# A helical minibinder against a Rhizobium C39 peptidase domain

The starting design is a 74-residue minibinder that lays two helices against a cysteine peptidase family C39 domain-containing protein from Rhizobium.

Target sequence: MRFTHIAQSSPTGCGAACLAMIASRTLDEAASALFGGAKPQDQRTQWSHMRRGLEKLGIECRGRPKRVSSWDSIEGVALVAVSRVGENWHWVLFDAFDGLIYDPMKRSPTLQKRSRRKLVSFLSLRIAR

Starting design: SNDLLSDDFWENVEIQVDQHPQGVGFTIRQMRGVDRSGLSNAEKAEKIKDLLLRIGRNFQDMVDDLLQAMRDEL

Folding the sequences together gives this model.
């Protein structure tokens, strides 16, 4: 597996968990990249926060976020916003090379082909096979 | 062709704008939860102020990201 799975430590911590997995950092280091010194209790993030956090952690992206409706249209490694039950997006890390979804709400990666999640948008990452 | 900014830029604007109102709605519901809590009025006021400031900060962060995207195109 390309990444070590990291579960979110709070209901709003999916963004920090994704950054931690992508950059091989701790949840605290990832949260510091997203929020700076004093970490908020509500750690929900927007694309602007995630892109800055990736930049601070030295992760190169391919362009800007794009809308997406199918896992099959995503190549390589991507950060993906999926719909939650309710109004908010949820962040997951997707590895198209292995067909694995690293969902911070789960204890381990899951197979893409079993996913019923509604996709919203994605950002491809420059991470080699 | 004659457009100042690319379709990719405008798609990114739409994506970020679509996300922002959902975050505001969630934060307003948190503020109502604080108001309904058993906290003192002083603590309620402080927490609600912090949540209001977060809405503004998140909006500013979105604007700053979009401004940087425009500078990168030009």
């Amino acid at each position: 597996m390309r990444f070590t799975h990291i579960a979110q430590s709070s209901p709003t911590g999916c963004g920090a968990a994704c950054l931690a997995m992508i950059a091989s950092r701790t949840l605290d280091e990832a949260a510091s990249a997203l929020f700076g010194g004093a970490k908020p209790q509500d750690q929900r993030t927007q694309w602007s926060h995630m892109r800055r956090g990736l930049e601070k952690l030295g992760i190169e992206c391919r362009g800007r976020p794009k809308r997406v409706s199918s896992w099959d249209s995503i190549e390589g490694v991507a950060l993906v916003a999926v719909s939650r039950v309710g109004e908010n997006w949820h962040w997951v890390l997707f590895d198209a090379f292995d067909g694995l979804i690293y969902d911070p709400m789960k204890r381990s990666p899951t197979l893409q082909k079993r996913s019923r999640r509604k996709l919203v948008s994605f950002l491809s990452l420059r991470i080699a096979r | 062709s004659n457009d100042l900014l690319s379709d990719d830029f405008w798609e990114n604007v739409e994506i970020q704008v679509d996300q922002h109102p959902q975050g505001v709605g969630f934060t307003i519901r948190q503020m109502r939860g604080v108001d309904r809590s058993g906290l003192s009025n002083a603590e309620k006021a402080e927490k609600i102020k912090d949540l209001l400031l977060r809405i503004g900060r998140n909006f500013q962060d979105m604007v700053d990201d979009l401004l940087q995207a425009m500078r990168d195109e030009l």

Helix 1 runs from the target's R64–R67 loop, past W47 and W89, to the loop carrying D42 and R44. Helix 2 runs back from target D42, along S48, H49 and R51, to R64. Nothing here is measured: the structures are computed, and each effect on binding reflects how a structure prediction model judges the interface.

## Helix 1 beside the target's D42 and R44

Round 1 tests Q30→R, and the variant's predicted binding is far weaker than that of the starting design. The binder's Q30 rests against target D42, while the arginine variant has no reliable placement on the target. Arginine could pair with that aspartate, but target R44 is also near, so added length and like-charge repulsion may outweigh any attraction.

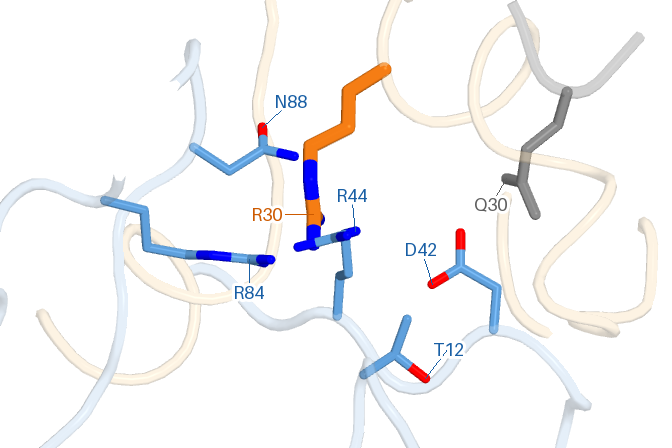
Q30→R overlaid on the earlier pose near target D42 and R44, with the old side chain gray, the new one orange and target residues blue. Here and below, any dashes link polar atoms that lie close in one sampled model; only those that persist from model to model count as bonds in the text.

Round 2 combines V24→A and F26→Y, and versus the starting design this variant is probably a much weaker binder. F26 lies against target D42 and R44, whereas V24 has no lasting target contact. The model cannot settle on a bound arrangement. Alanine might remove support within the binder, or the tyrosine hydroxyl might fit poorly; this round cannot separate the two.

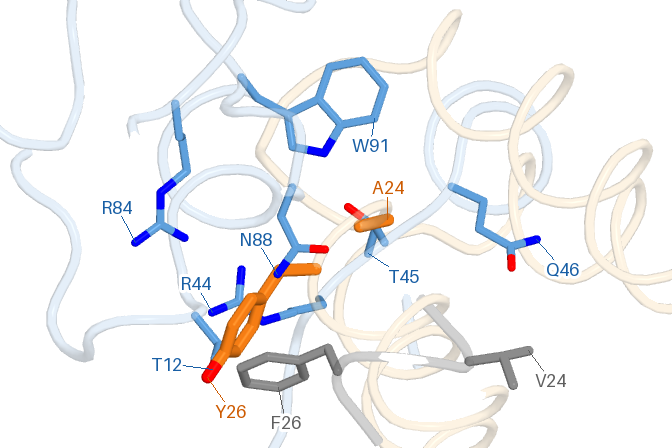
F26→Y and V24→A overlaid on the earlier pose, with target T12, R44, Q46 and N88.

## The K66–R67 loop and the S48–R51 helix

In round 3, the model estimates that I15→S with D65→T greatly diminishes binding. The binder's I15 nestles among target K66, R67, W89 and S121, and its D65 touches target S48 and forms a salt bridge with R51. No dependable complex emerges for the variant. Serine gives up hydrophobic bulk and threonine gives up a charge, so either could contribute.

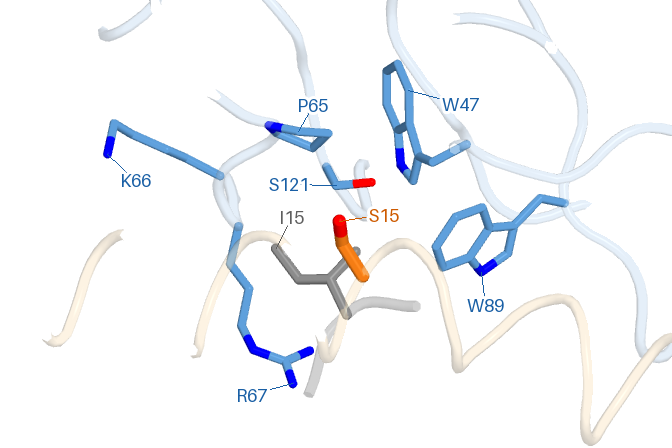
I15→S overlaid on the earlier pose among target K66, R67, W89 and S121.

In round 4, I15→F leaves the binder's predicted hold far looser than in the starting design, still the best so far. Isoleucine fits between target W89 and the K66–R67 stretch, whose long side chains offer nonpolar surface despite their charged tips. With phenylalanine the docking becomes uncertain, suggesting that a rigid ring does not fit this space.

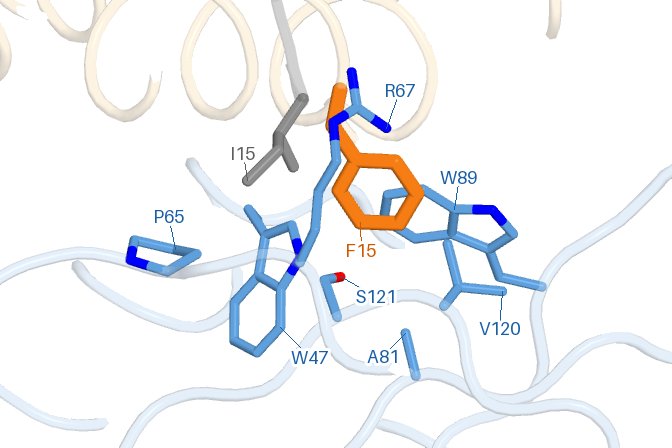
I15→F overlaid on the earlier pose near target W47, P65, R67 and W89.

Round 5 assesses F26→Y with D65→S, and predicted binding is stronger than that of the best design so far. The ring at 26 keeps target R44 and exchanges D42 for N88, polar surroundings that may suit a hydroxyl. S65 still touches target S48 but loses the bridge to R51. Elsewhere, the binder's E11, Q19 and Q22 gain packing against target R67, W47 and W89 respectively, while Q22 loses its hydrogen bond to the E87 backbone and D61 its packing against R52.

Both substitutions carry forward, with the credit unassigned. Since tyrosine is tolerated here, suspicion for round 2 shifts toward V24→A.

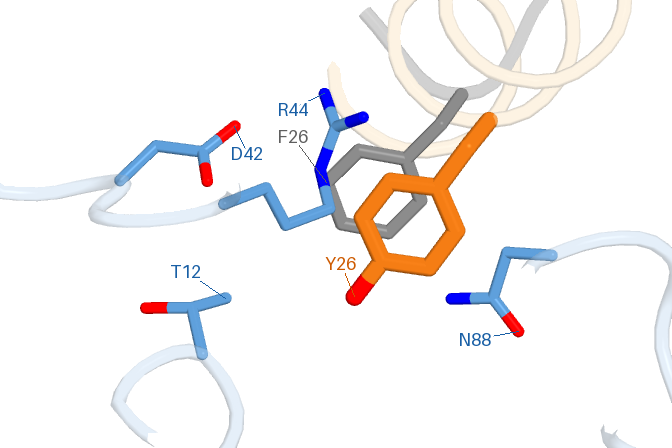
F26→Y with target T12, D42, R44 and N88.

## Charged contacts along both helices

Round 6 tries R54→Q, which versus the best design so far is probably an equally good binder. R54 forms a salt bridge with target D42 and hydrogen bonds to the backbone of D42 and R44. Glutamine keeps the D42 backbone bond and lies against P40 and D42, while the binder's K47 and L51 pick up target Q41. These contacts may offset the lost ones. R54 stays.

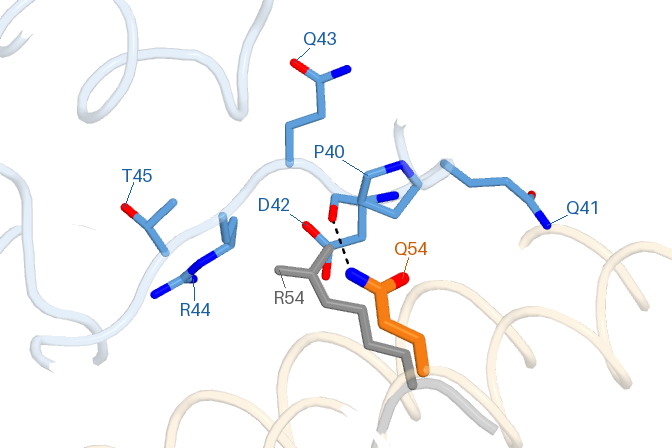
R54→Q beside the target segment from P40 to T45.

For round 7, the model estimates that F9→G with R54→N sharply reduces binding. F9 only grazes target R64, R54 grips the D42–R44 loop, and the variant yields no trustworthy pose. Round 6 argues against lost charge as the sole cause. Asparagine may be too short to reach the target backbone, or glycine may destabilize helix 1.

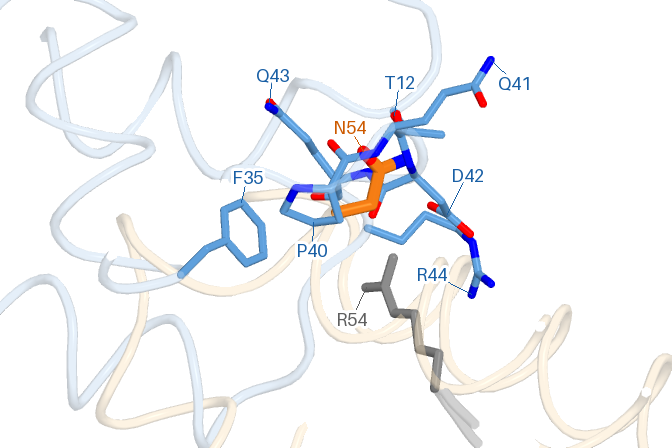
R54→N overlaid on the earlier pose near target P40, D42 and R44.

In round 8, E73→Q loosens the predicted hold relative to the best design so far. The binder's E73 forms a salt bridge with target R64, and glutamine keeps no steady contact. The side chains are nearly the same size, which points to negative charge as the useful feature here.

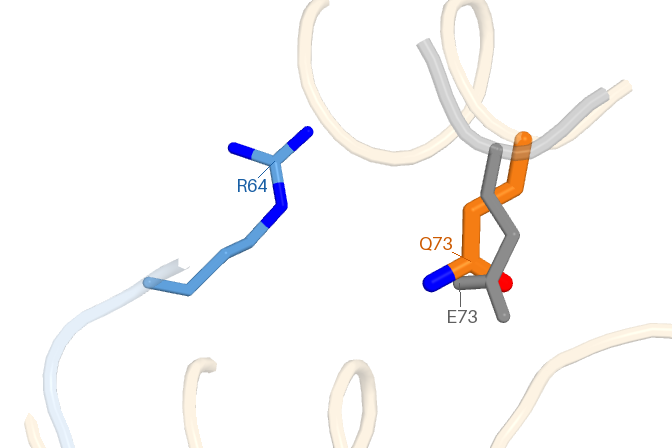
E73→Q with target R64.

Round 9 examines D18→E with M62→S, and binding is computed to be far weaker than that of the best design so far. In that design, D18 only brushes target R67, and M62 brushes Q46 and S48. The variant cannot be placed with confidence. Such light contacts do not explain the drop, though serine might weaken packing within the binder.

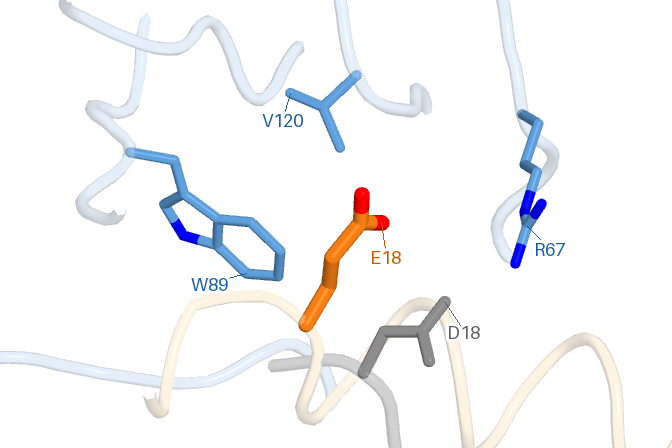
D18→E near target R67, W89 and V120.

## Helix 1 along W47, W89 and R44

Round 10 introduces Q16→K, probably a much weaker binder than the best design so far. The binder's Q16 leans on target W47, and with lysine the bound arrangement is unresolved. Lysine can interact well with aromatic rings, but a positive charge may be unwelcome at a site already rich in arginine.

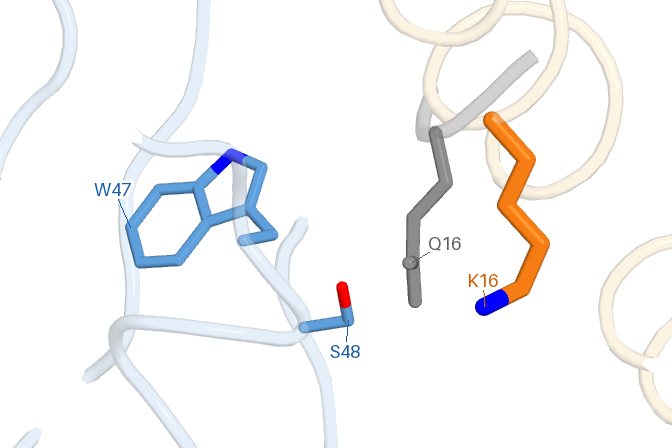
Q16→K beside target W47 and S48.

In round 11, the model estimates that Q19→L greatly weakens binding. Q19 sits against target Q46, W47 and W89 and hydrogen bonds to the W47 backbone. The leucine variant finds no convincing pose. Although the tryptophans might seem to invite a hydrophobic residue, leucine cannot make that bond and would probably leave a buried backbone group unpaired.

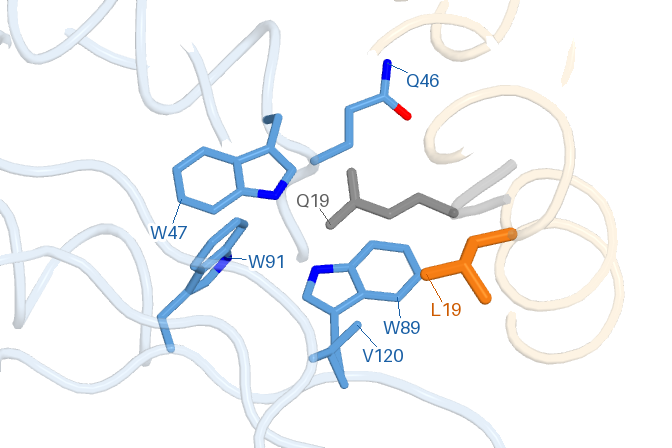
Q19→L overlaid on the earlier pose among target Q46, W47 and W89.

In round 12, Q30→F makes the predicted grip far looser than that of the best design so far. Q30 now hydrogen bonds to target R44, which phenylalanine cannot do, and the variant's placement is uncertain. Together with round 1, this suggests that the gap by target D42 and R44 suits a neutral polar side chain of moderate size.

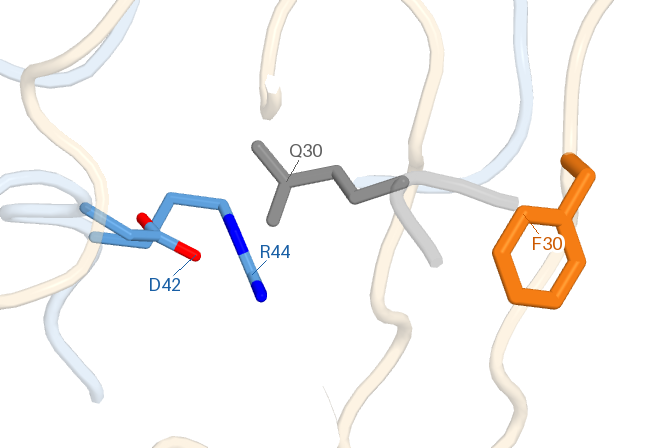
Q30→F overlaid on the earlier pose beside target D42 and R44.

Round 13 assesses G23→S, and predicted binding is stronger than that of the best design so far. Glycine makes only glancing contact with target R44 and W89. Serine hydrogen bonds to R44 through both side chain and backbone, and the binder's E11 gains packing against target K66. A small hydroxyl seems to fit here, and replacing glycine may also steady the helix. S23 carries forward.

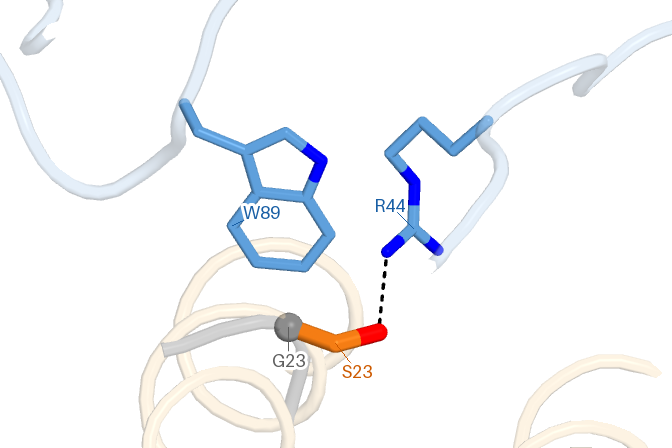
G23→S with target R44 and W89.

## Around R67, E87 and R51

Round 14 tries D18→Y, which versus the best design so far is probably a far weaker binder. In the current complex, D18 forms a salt bridge with target R67; tyrosine finds no stable partner. The binder's Q22 gains contact with target N88, but S23 loses a hydrogen bond to R44. The missing charge pair plausibly accounts for part of the decline.

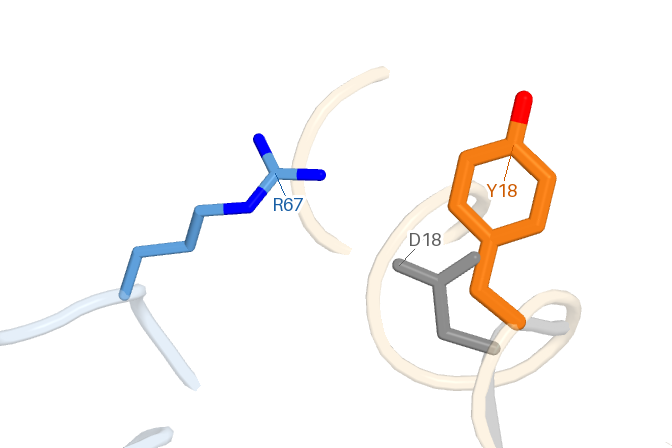
D18→Y with target R67.

In round 15, the model estimates that R29→H diminishes binding. The binder's R29 reaches target E87 in a salt bridge, whereas histidine, shorter and mostly neutral, makes no persistent contact. S23 again loses a hydrogen bond to target R44. Length and positive charge both appear useful here.

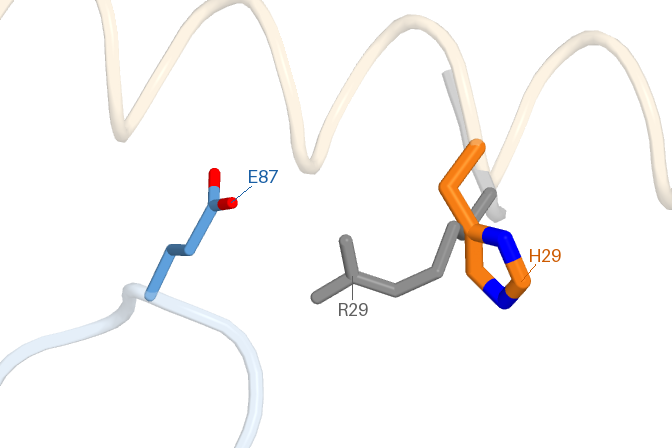
R29→H with target E87.

In round 16, I15→L leaves the predicted hold much looser than in the best design so far. I15 fits against target P65, K66, R67 and S121, while the leucine variant has no well-defined pose. Leucine matches isoleucine in size and hydrophobicity but branches farther from the backbone. Taken with the phenylalanine result, this suggests that the pocket selects for shape.

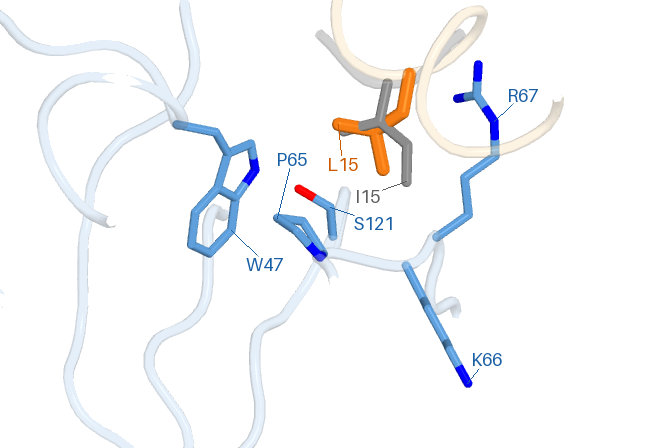
I15→L among target W47, P65, K66, R67 and S121.

Round 17 assesses S65→D, and computed binding is stronger than that of the best design so far. Serine touches only target S48; aspartate also lies against R51 and restores the salt bridge to it. The binder's A69 gains packing against target R64, although S23 loses its backbone hydrogen bond to R44. D65 carries forward. This reversal suggests that F26→Y drove the gain in round 5, though S23 has been added since.

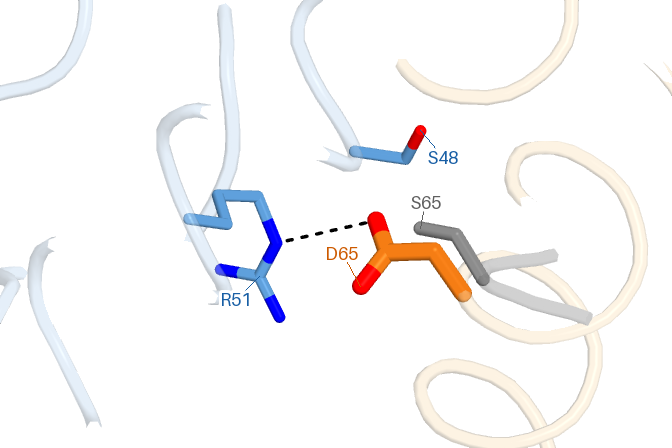
S65→D with target S48 and R51.

Round 18 pairs E14→F with M62→F, probably a much weaker binder than the best design so far. E14 forms a salt bridge with target R67, which F14 merely skims. F62, like methionine, hardly meets target Q46 and S48. The binder's Q16 gains a hydrogen bond to the S48 backbone, but E11 and A69 lose their packing against target R67 and R64. The lost bridge is a plausible cause, although neither substitution is tested alone.

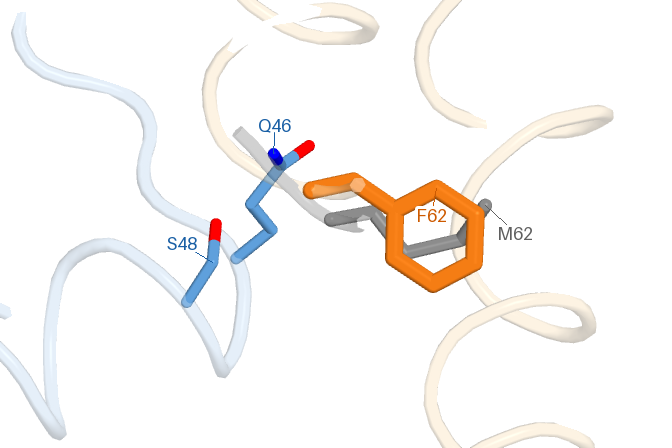
M62→F near target Q46 and S48.

## What the target favors

The best design overall comes from round 17. It differs from the start by G23→S and F26→Y, has a confidently modelled interface, and is predicted to bind far more strongly.

Final design: SNDLLSDDFWENVEIQVDQHPQSVGYTIRQMRGVDRSGLSNAEKAEKIKDLLLRIGRNFQDMVDDLLQAMRDEL

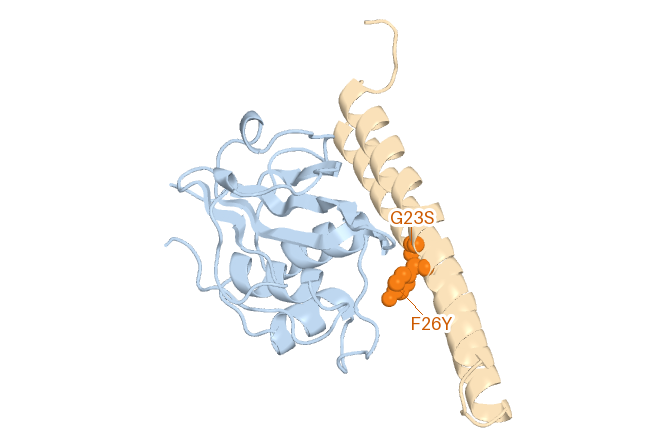
The whole final complex, with the target pale blue, the binder pale orange and the side chains that differ from the start as orange spheres.

The predictions favor a closely fitted center on helix 1: isoleucine at 15 against the target's P65–R67 stretch, glutamine at 16 on W47, and glutamine at 19 bonding to the W47 backbone. Near target R44, they favor serine at 23, tyrosine at 26 and glutamine at 30, although S23 keeps no steady contact in the final model. Position 54 accepts arginine or glutamine, both able to reach the target's D42 backbone.

Around that center, the predictions favor complementary charge. In the final model, the binder's D8 pairs with target K66, E14 with R67, D65 with R51 and D72 with R64. Single substitutions also support keeping D18, R29 and E73, even though their salt bridges do not appear in that model.

The changes to avoid, by these predictions, are leucine or phenylalanine at 15, lysine at 16, leucine at 19, arginine or phenylalanine at 30, and neutral replacements for the binder's charged residues at 18, 29, 65 and 73.